Target sequence, a putative transcriptional repressor from Vitreoscilla: MTTAINRAIEIAGSQAKLAKAIGKTKQTVHSYVKGYIQIAPSTALDIENVTGVSAADLVFEPLRKNRK

Starting sequence, an 89-residue minibinder: SEPNLSPAEKRRELRIFVRLAHIAQRGALVEEGASEATLAEHDRYYAEIVAAQKAGDGARARKYLKKMTELAGFSVEDIEAGRQNIINQ

Predicted starting complex, target first:
């Protein structure tokens, strides 16, 4: 588990628990994990408030090209 | 099927987006040992974006977002893609 969203899920305990903590559905959190949708900046702040995982990482990690 | 954001909601999301971009880029500059002058210039570009957003000047905000991003060596293409995602909500 190395991505910011997966670290946030681990801290919250599960996708469902993270979803509840930030006012989203488990389905939405799953979509973040798969990269189907971008985490909104305000939602990234909410995740940081709950988990301590950087909101900047949550928003910008998915936007960066993978070098490996 | 996707949520639609009001113009006010989009403006709020864009303000947060720019703030987070400033944090990420400045952090990278600090980590790589950028000079105080470079950090100050990066901060100045961020201030220009904030002022442009407050004035409703989207073109100026985009200009300085590009300048800020270039100074930090981040991908302008990636930052623009993230911005477009918010606007297209």
């Amino acid at each position: 588990m190395t991505t910011a969203i997966n670290r946030a899920i681990e801290i919250a305990g599960s996708q469902a628990k993270l979803a509840k903590a930030i006012g989203k559905t488990k389905q939405t959190v799953h979509s973040y994990v798969k990269g189907y949708i971008q985490i909104a900046p305000s939602t990234a702040l909410d995740i940081e408030n709950v988990t301590g995982v950087s909101a900047a990482d949550l928003v910008f990690e998915p936007l960066r090209k993978n070098r490996k | 099927s996707e949520p639609n954001l009001s113009p006010a909601e989009k403006r709020r999301e864009l303000r947060i987006f720019v703030r987070l971009a400033h944090i990420a880029q400045r952090g990278a500059l600090v980590e790589e040992g950028a000079s105080e002058a470079t950090l100050a210039e990066h901060d100045r570009y961020y201030a220009e974006i904030v002022a442009a957003q407050k004035a409703g000047d989207g073109a100026r905000a985009r200009k300085y977002l590009k300048k800020m991003t270039e100074l930090a060596g981040f991908s302008v293409e990636d930052i623009e893609a993230g911005r477009q995602n918010i606007i297209n909500q």

The site is a largely hydrophobic surface formed by target Pro41, Leu45, Ala55, Ala56, Val59, Phe60 and Leu63. Binder helix 1 covers much of it with Ile16, Phe17, Leu20 and Ala21, while its Glu13 hydrogen-bonds to target Ser42. From binder helix 4, Asp78, Ile79, Asn85 and Ile86 meet target Leu63, Phe60, Gln38 and Pro41, respectively.

All structures and binding changes are computational predictions, not measurements. Each mutant is made from, and compared with, the parent sequence, meaning the best design up to that point.

## Mutant 1

For p.Glu13Gln + p.Ile16Tyr + p.Leu20Val, the interface is predicted to bind far worse. In binder helix 1, Gln13 keeps the hydrogen bonds to target Ser42 and Tyr16 keeps the isoleucine's partners. However, binder Gln13 and Val20 both lose target Pro41, the valine meeting target Leu45 instead, and binder Ala21 and Asn85 lose their contacts. Poorer coverage of the proline may contribute, but the three effects cannot be separated. The mutations are dropped.

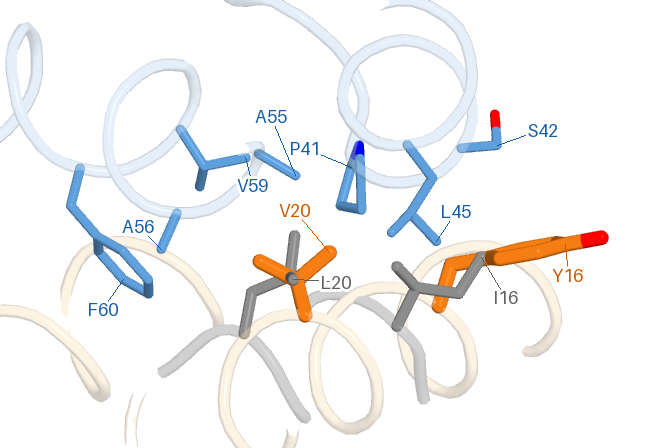
Binder p.Leu20Val and p.Ile16Tyr near target Pro41, Ser42, Leu45 and Ala56, with old side chains gray, new ones orange and target residues blue. These views use one predicted model apiece and draw its polar contacts as dashes; the discussion ignores those that don't recur across predictions.

## Mutant 2

Modelling suggests that p.Ala24Trp helps binding. Binder Ala24, in helix 1, only grazes target Ala56 and Phe60, whereas tryptophan lies against both and reaches target Arg64. The backbone of binder Gly82 also gains a hydrogen bond to target Gln38. The broad indole probably buries nonpolar surface that a methyl group leaves open. This mutant becomes the parent sequence.

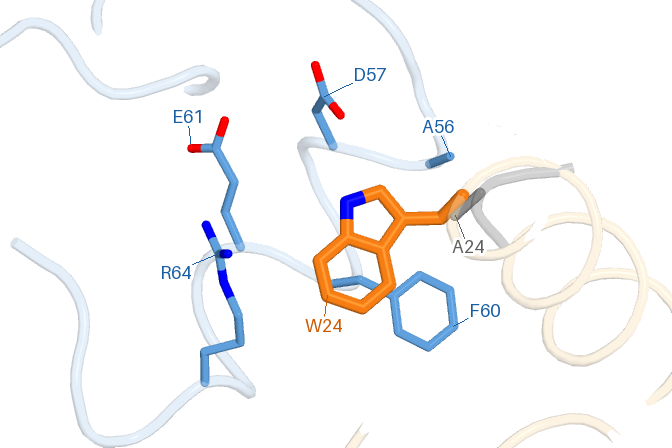
Binder p.Ala24Trp with target Ala56, Phe60 and Arg64.

## Mutant 3

In silico, the affinity of p.Asn85His is on par with the parent sequence. Both side chains rest on target Gln38 from helix 4, so the ring finds no new partner. The binder keeps Asn85.

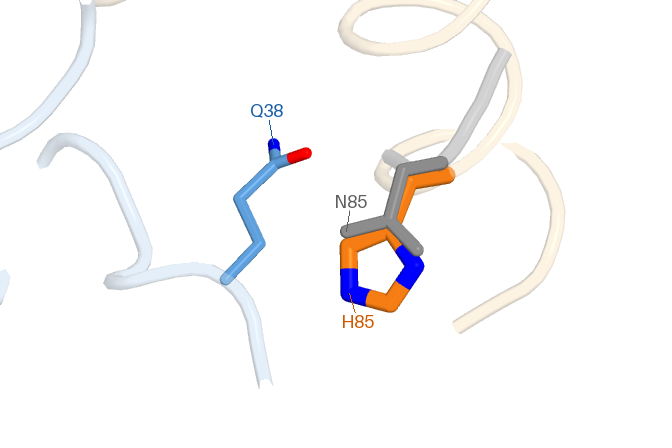
Binder p.Asn85His beside target Gln38.

## Mutant 4

With p.Glu13Arg + p.Phe17Tyr + p.Leu20Phe, predicted binding deteriorates sharply. In the parent sequence, binder Glu13 hydrogen-bonds to target Ser42, while binder Phe17 and Leu20 share target Pro41 and Phe60. The mutant cannot be placed reliably on the target, so its contacts are unknown. Three larger side chains may overcrowd this face of helix 1, and none is retained.

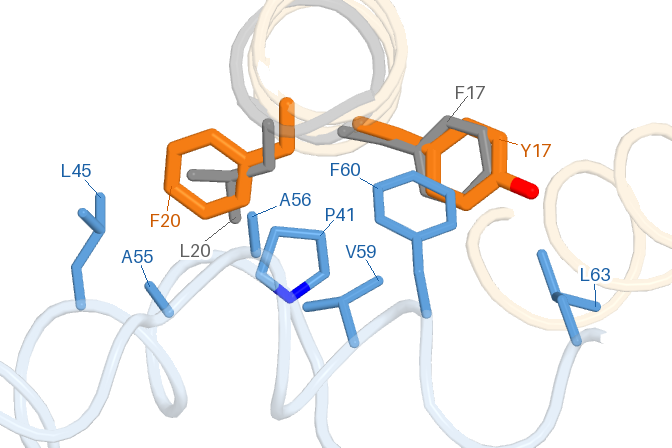
Binder p.Leu20Phe and p.Phe17Tyr with target Pro41, Ala56, Val59 and Phe60.

## Mutant 5

The p.Leu20Ala mutant is predicted to bind far worse. Binder Leu20 spans target Pro41, Ala55, Ala56 and Phe60, but alanine reaches only the last two. Binder Gly82 and Asn85 also let go of target Gln38. This single mutation shows that the position matters in the model, probably because leucine is long enough to fill the hydrophobic space between those target residues. Leucine stays.

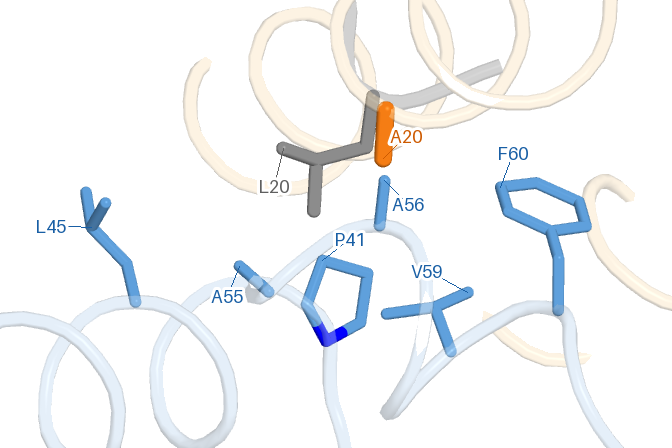
Binder p.Leu20Ala among target Pro41, Ala55, Ala56 and Phe60.

## Mutant 6

As modelled, p.Ala28Leu seems binding-neutral. Binder Ala28, further along helix 1, has no stable target contact, and leucine merely brushes target Arg64, apparently burying too little to matter. The parent sequence is unchanged.

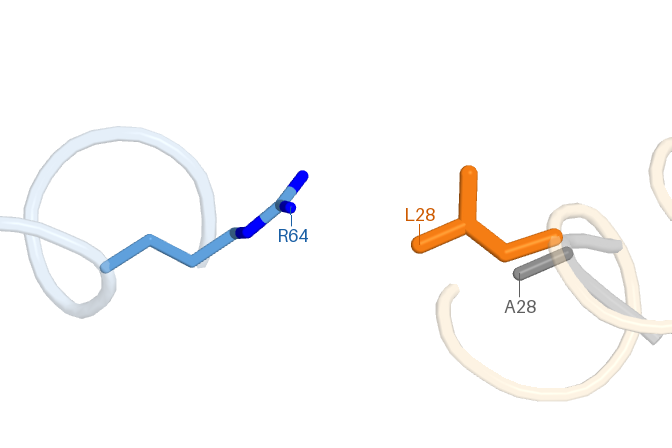
Binder p.Ala28Leu near target Arg64.

## Mutant 7

The computed affinity of p.Phe17Ala + p.Leu20Val + p.Asn85Ile falls far below that of the parent sequence. Binder Phe17 and Leu20 normally cover the patch around target Pro41 and Phe60, and binder Asn85 touches target Gln38. No dependable bound arrangement emerges for the mutant. Shrinking two central hydrophobic side chains is a plausible cause, although no mutation is isolated. All three are discarded.

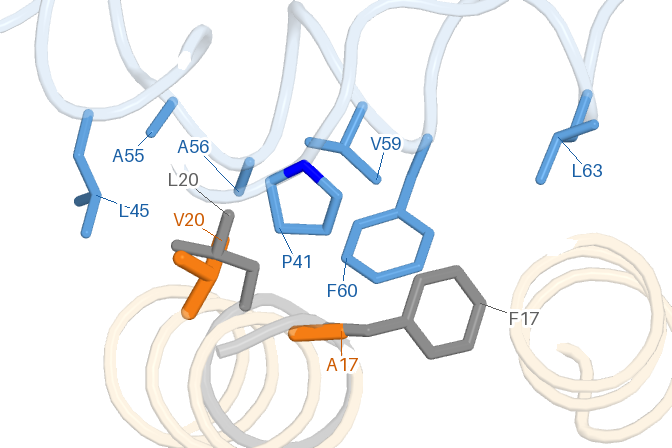
Binder p.Leu20Val and p.Phe17Ala with target Pro41, Ala55, Val59 and Phe60.

## Mutant 8

With p.Glu32Asp, predicted binding persists unchanged. The mutation shortens a helix 1 side chain while preserving its charge, and neither acid engages the target consistently here. The parent sequence stands.

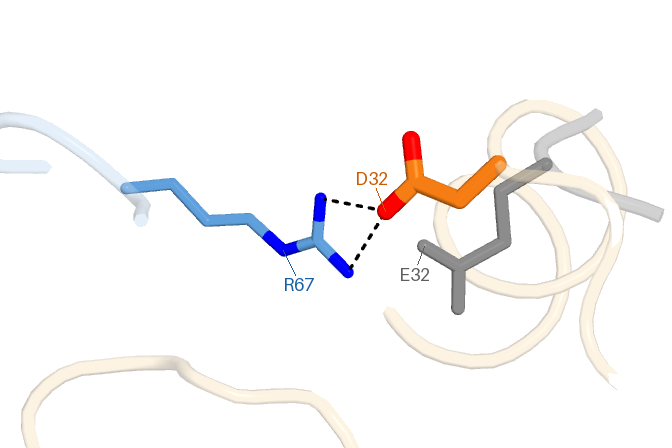
Binder p.Glu32Asp near target Arg67.

## Mutant 9

For p.Ser75Pro, the modelled interface binds no differently. Binder Ser75 lies in a loop without a lasting target contact, while proline leans on target Arg67. The added contact brings no evident benefit, and serine is kept.

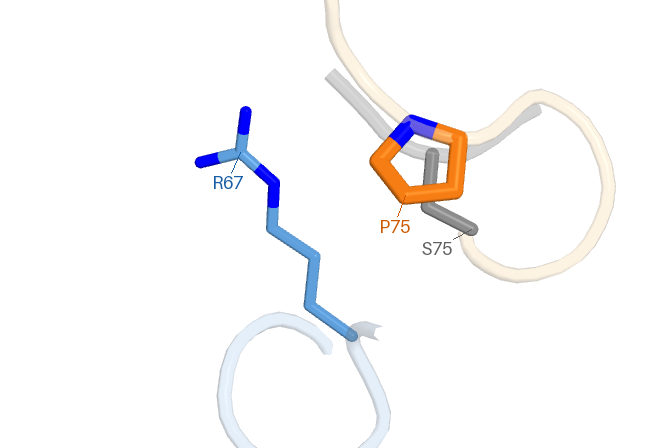
Binder p.Ser75Pro beside target Arg67.

## Mutant 10

The mutation p.Asp78Thr appears neutral for predicted binding. In helix 4, threonine turns a glancing contact with target Leu63 into a fuller one, as might suit its methyl group. It is not carried forward.

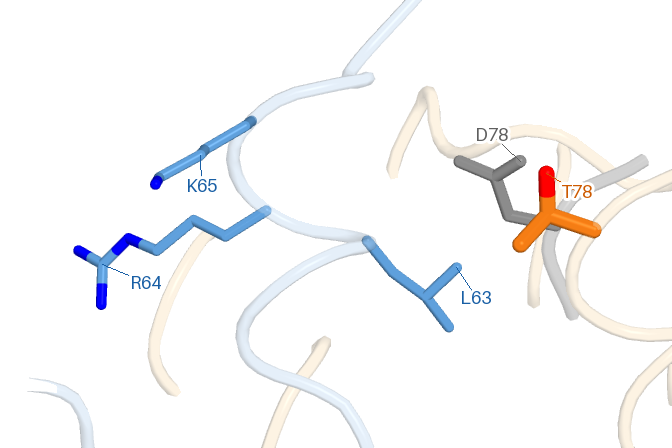
Binder p.Asp78Thr with target Leu63, Arg64 and Lys65.

## Mutant 11

In silico, p.Arg60Lys matches the affinity of the parent sequence. This binder position in helix 3 stays positively charged and makes no persistent target contact with either residue. Arginine remains.

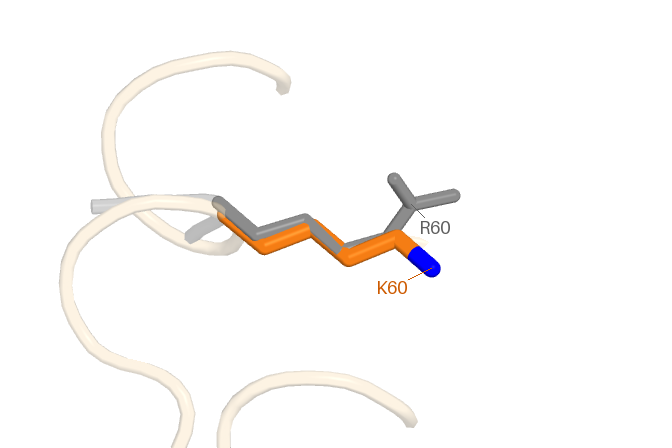
Binder p.Arg60Lys, with no target residue close enough to be drawn.

## Mutant 12

With p.Ala28Leu + p.Glu32Asp + p.Gly82His, predicted binding improves. In helix 4, binder Gly82 offers only a backbone hydrogen bond to target Gln38. Histidine instead settles against target Gln38, Phe60 and Leu63 and hydrogen-bonds to the backbone of target Val59, as befits a ring that is both flat and polar. In helix 1, two previously unengaged positions now meet target Arg67, binder Leu28 by packing and binder Asp32 through a salt bridge.

Elsewhere, binder Trp24 and Phe74 gain target Leu63, and Phe74 also gains target Asn66, while binder Ile79 and Asn85 give up their packing on target Phe60 and Gln38. Since p.Ala28Leu and p.Glu32Asp are each neutral alone, the gain may come from the histidine or from cooperation among the mutations; histidine is not tested alone. All three enter the parent sequence.

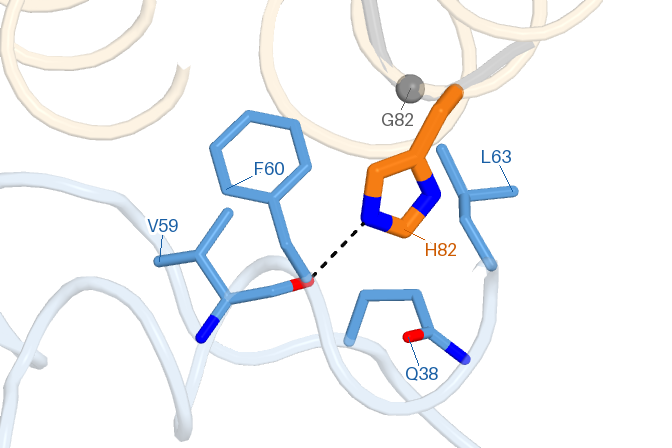
Binder p.Gly82His with target Gln38, Val59, Phe60 and Leu63.

## Mutant 13

The p.Asn85Lys mutant is expected to bind no differently. Binder Asn85 now only skims target Gln38, and the longer lysine restores fuller contact. As with histidine at this position, touching the glutamine seems to offer no advantage. Asparagine is retained.

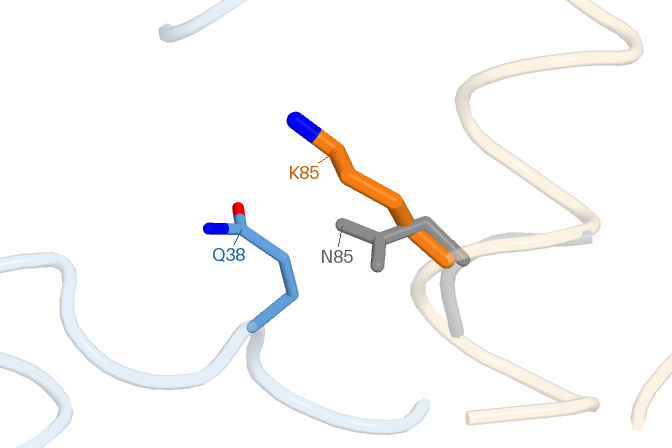
Binder p.Asn85Lys beside target Gln38.

## Mutant 14

By prediction, p.Glu31Asp seems binding-neutral. Binder Glu31 in helix 1 forms a salt bridge with target Arg64, which the shorter aspartate loses. The pair may be worth little because water competes for both charges. Glutamate stays.

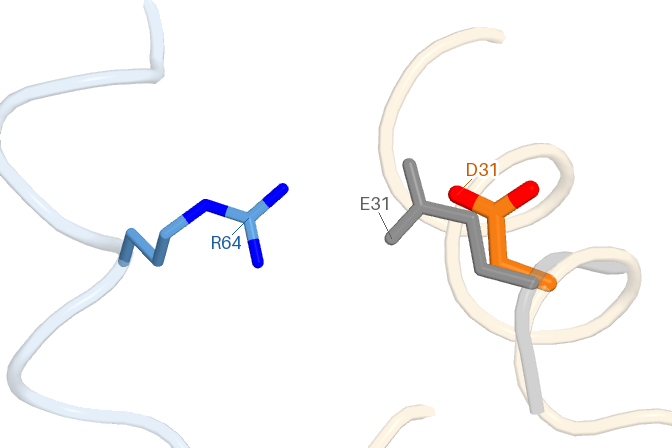
Binder p.Glu31Asp near target Arg64.

## Mutant 15

The computed affinity of p.Arg19Met + p.Ala21Leu + p.His42Leu is level with the parent sequence. In helix 1, binder Met19 sits more fully on target Leu45 than arginine does, and binder Leu21 meets target Phe60 as alanine does. Binder position 42, in helix 2, stays off the interface. The added hydrophobicity yields no net gain and is not adopted.

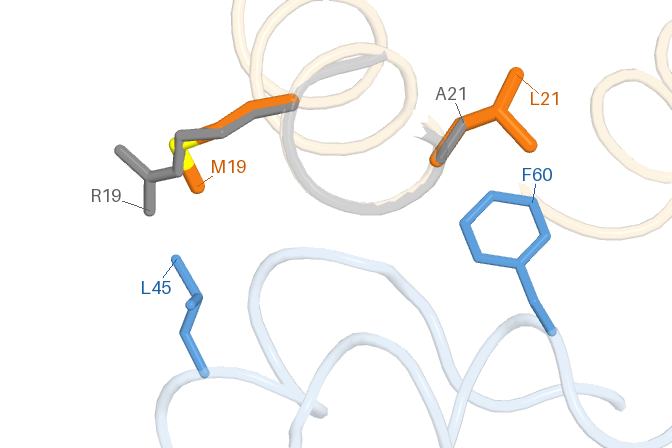
Binder p.Ala21Leu and p.Arg19Met with target Leu45 and Phe60.

## Mutant 16

With p.Ile23Val + p.Leu29Ala + p.His82Tyr, modelled binding deteriorates. In helix 1, binder Val23 still meets target Ala56, and binder Ala29 loses a marginal contact with target Arg67. Binder Tyr82 keeps the histidine's packing partners but contacts target Val59 without the hydrogen bond to its backbone.

Binder Asp78, Ile79 and Asn85 gain contacts, yet binder Phe17 loses target Val59, and the backbones of binder Ala72 and Gly73 lose hydrogen bonds to target Arg67 and Lys68. The longer ring may shift helix 4 and the preceding loop, although the other mutations could contribute. The parent sequence is kept.

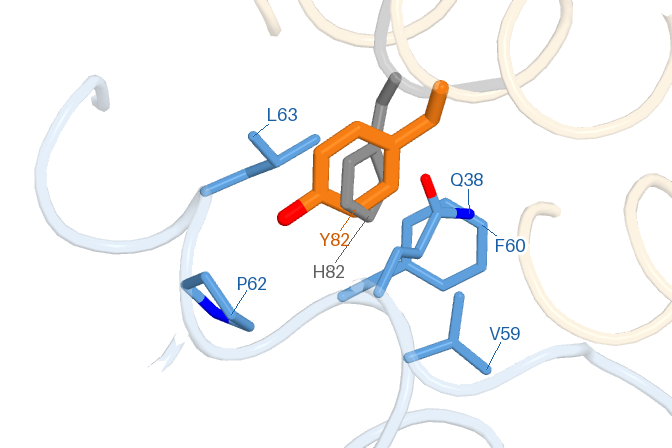
Binder p.His82Tyr with target Gln38, Val59, Phe60 and Leu63.

## Mutant 17

For p.Phe17Leu + p.Trp24Leu + p.Phe74Trp, the interface is predicted to bind far worse. Binder Leu17 loses target Val59, and binder Leu24 holds only target Phe60, giving up Ala56, Leu63 and Arg64. In the loop, binder Trp74 keeps target Arg67 but trades target Leu63 and Asn66 for Arg64. Binder Ile23, Ala72 and Ile86 also lose contacts. The leucines probably cover less surface than the aromatic rings, though the loss cannot be assigned to one mutation. None is kept.

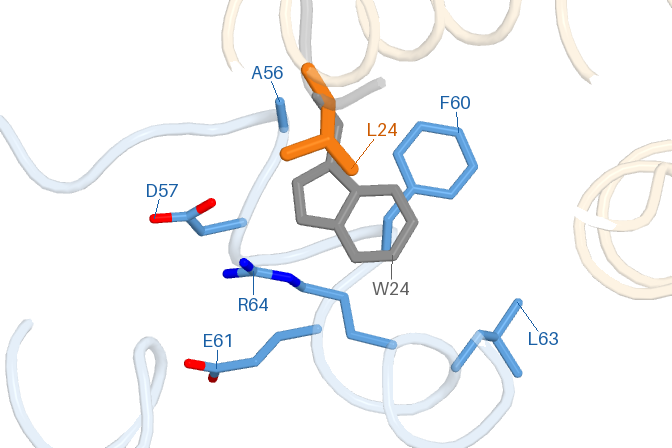
Binder p.Trp24Leu with target Ala56, Phe60, Leu63 and Arg64.

## Final design

The best design is mutant 12, which carries p.Ala24Trp + p.Ala28Leu + p.Glu32Asp + p.Gly82His and is predicted to bind far better than the starting sequence.

Final sequence: SEPNLSPAEKRRELRIFVRLAHIWQRGLLVEDGASEATLAEHDRYYAEIVAAQKAGDGARARKYLKKMTELAGFSVEDIEAHRQNIINQ

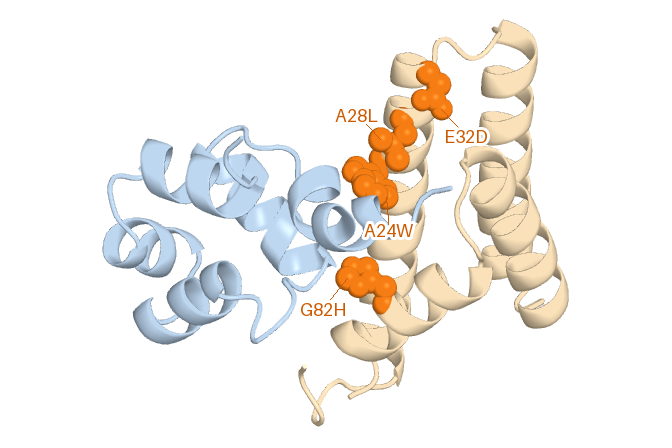
The final complex, with the target pale blue, the binder pale orange and side chains that differ from the start as orange spheres.

## What the target wants from a binder

The predictions favor a hydrophobic helix face over target Pro41, Ala56, Val59 and Phe60. The clearest preferences are leucine at binder position 20 and the large ring of tryptophan at 24. Binder Ile16, Phe17 and the hydrogen-bonding Glu13 complete this face, though they are tested only in combinations. Also favored, as a set, are binder His82, which packs while bonding to the target backbone, and nonpolar Leu28 and acidic Asp32, which face target Arg67.

The predictions argue against trimming binder Leu20 to alanine, resizing several central side chains together, or the combination that puts tyrosine at 82. The substitutions tried at binder positions 19, 21, 31, 75, 78 and 85 leave predicted binding about the same, so an extra peripheral contact is not in itself a sign of a better design.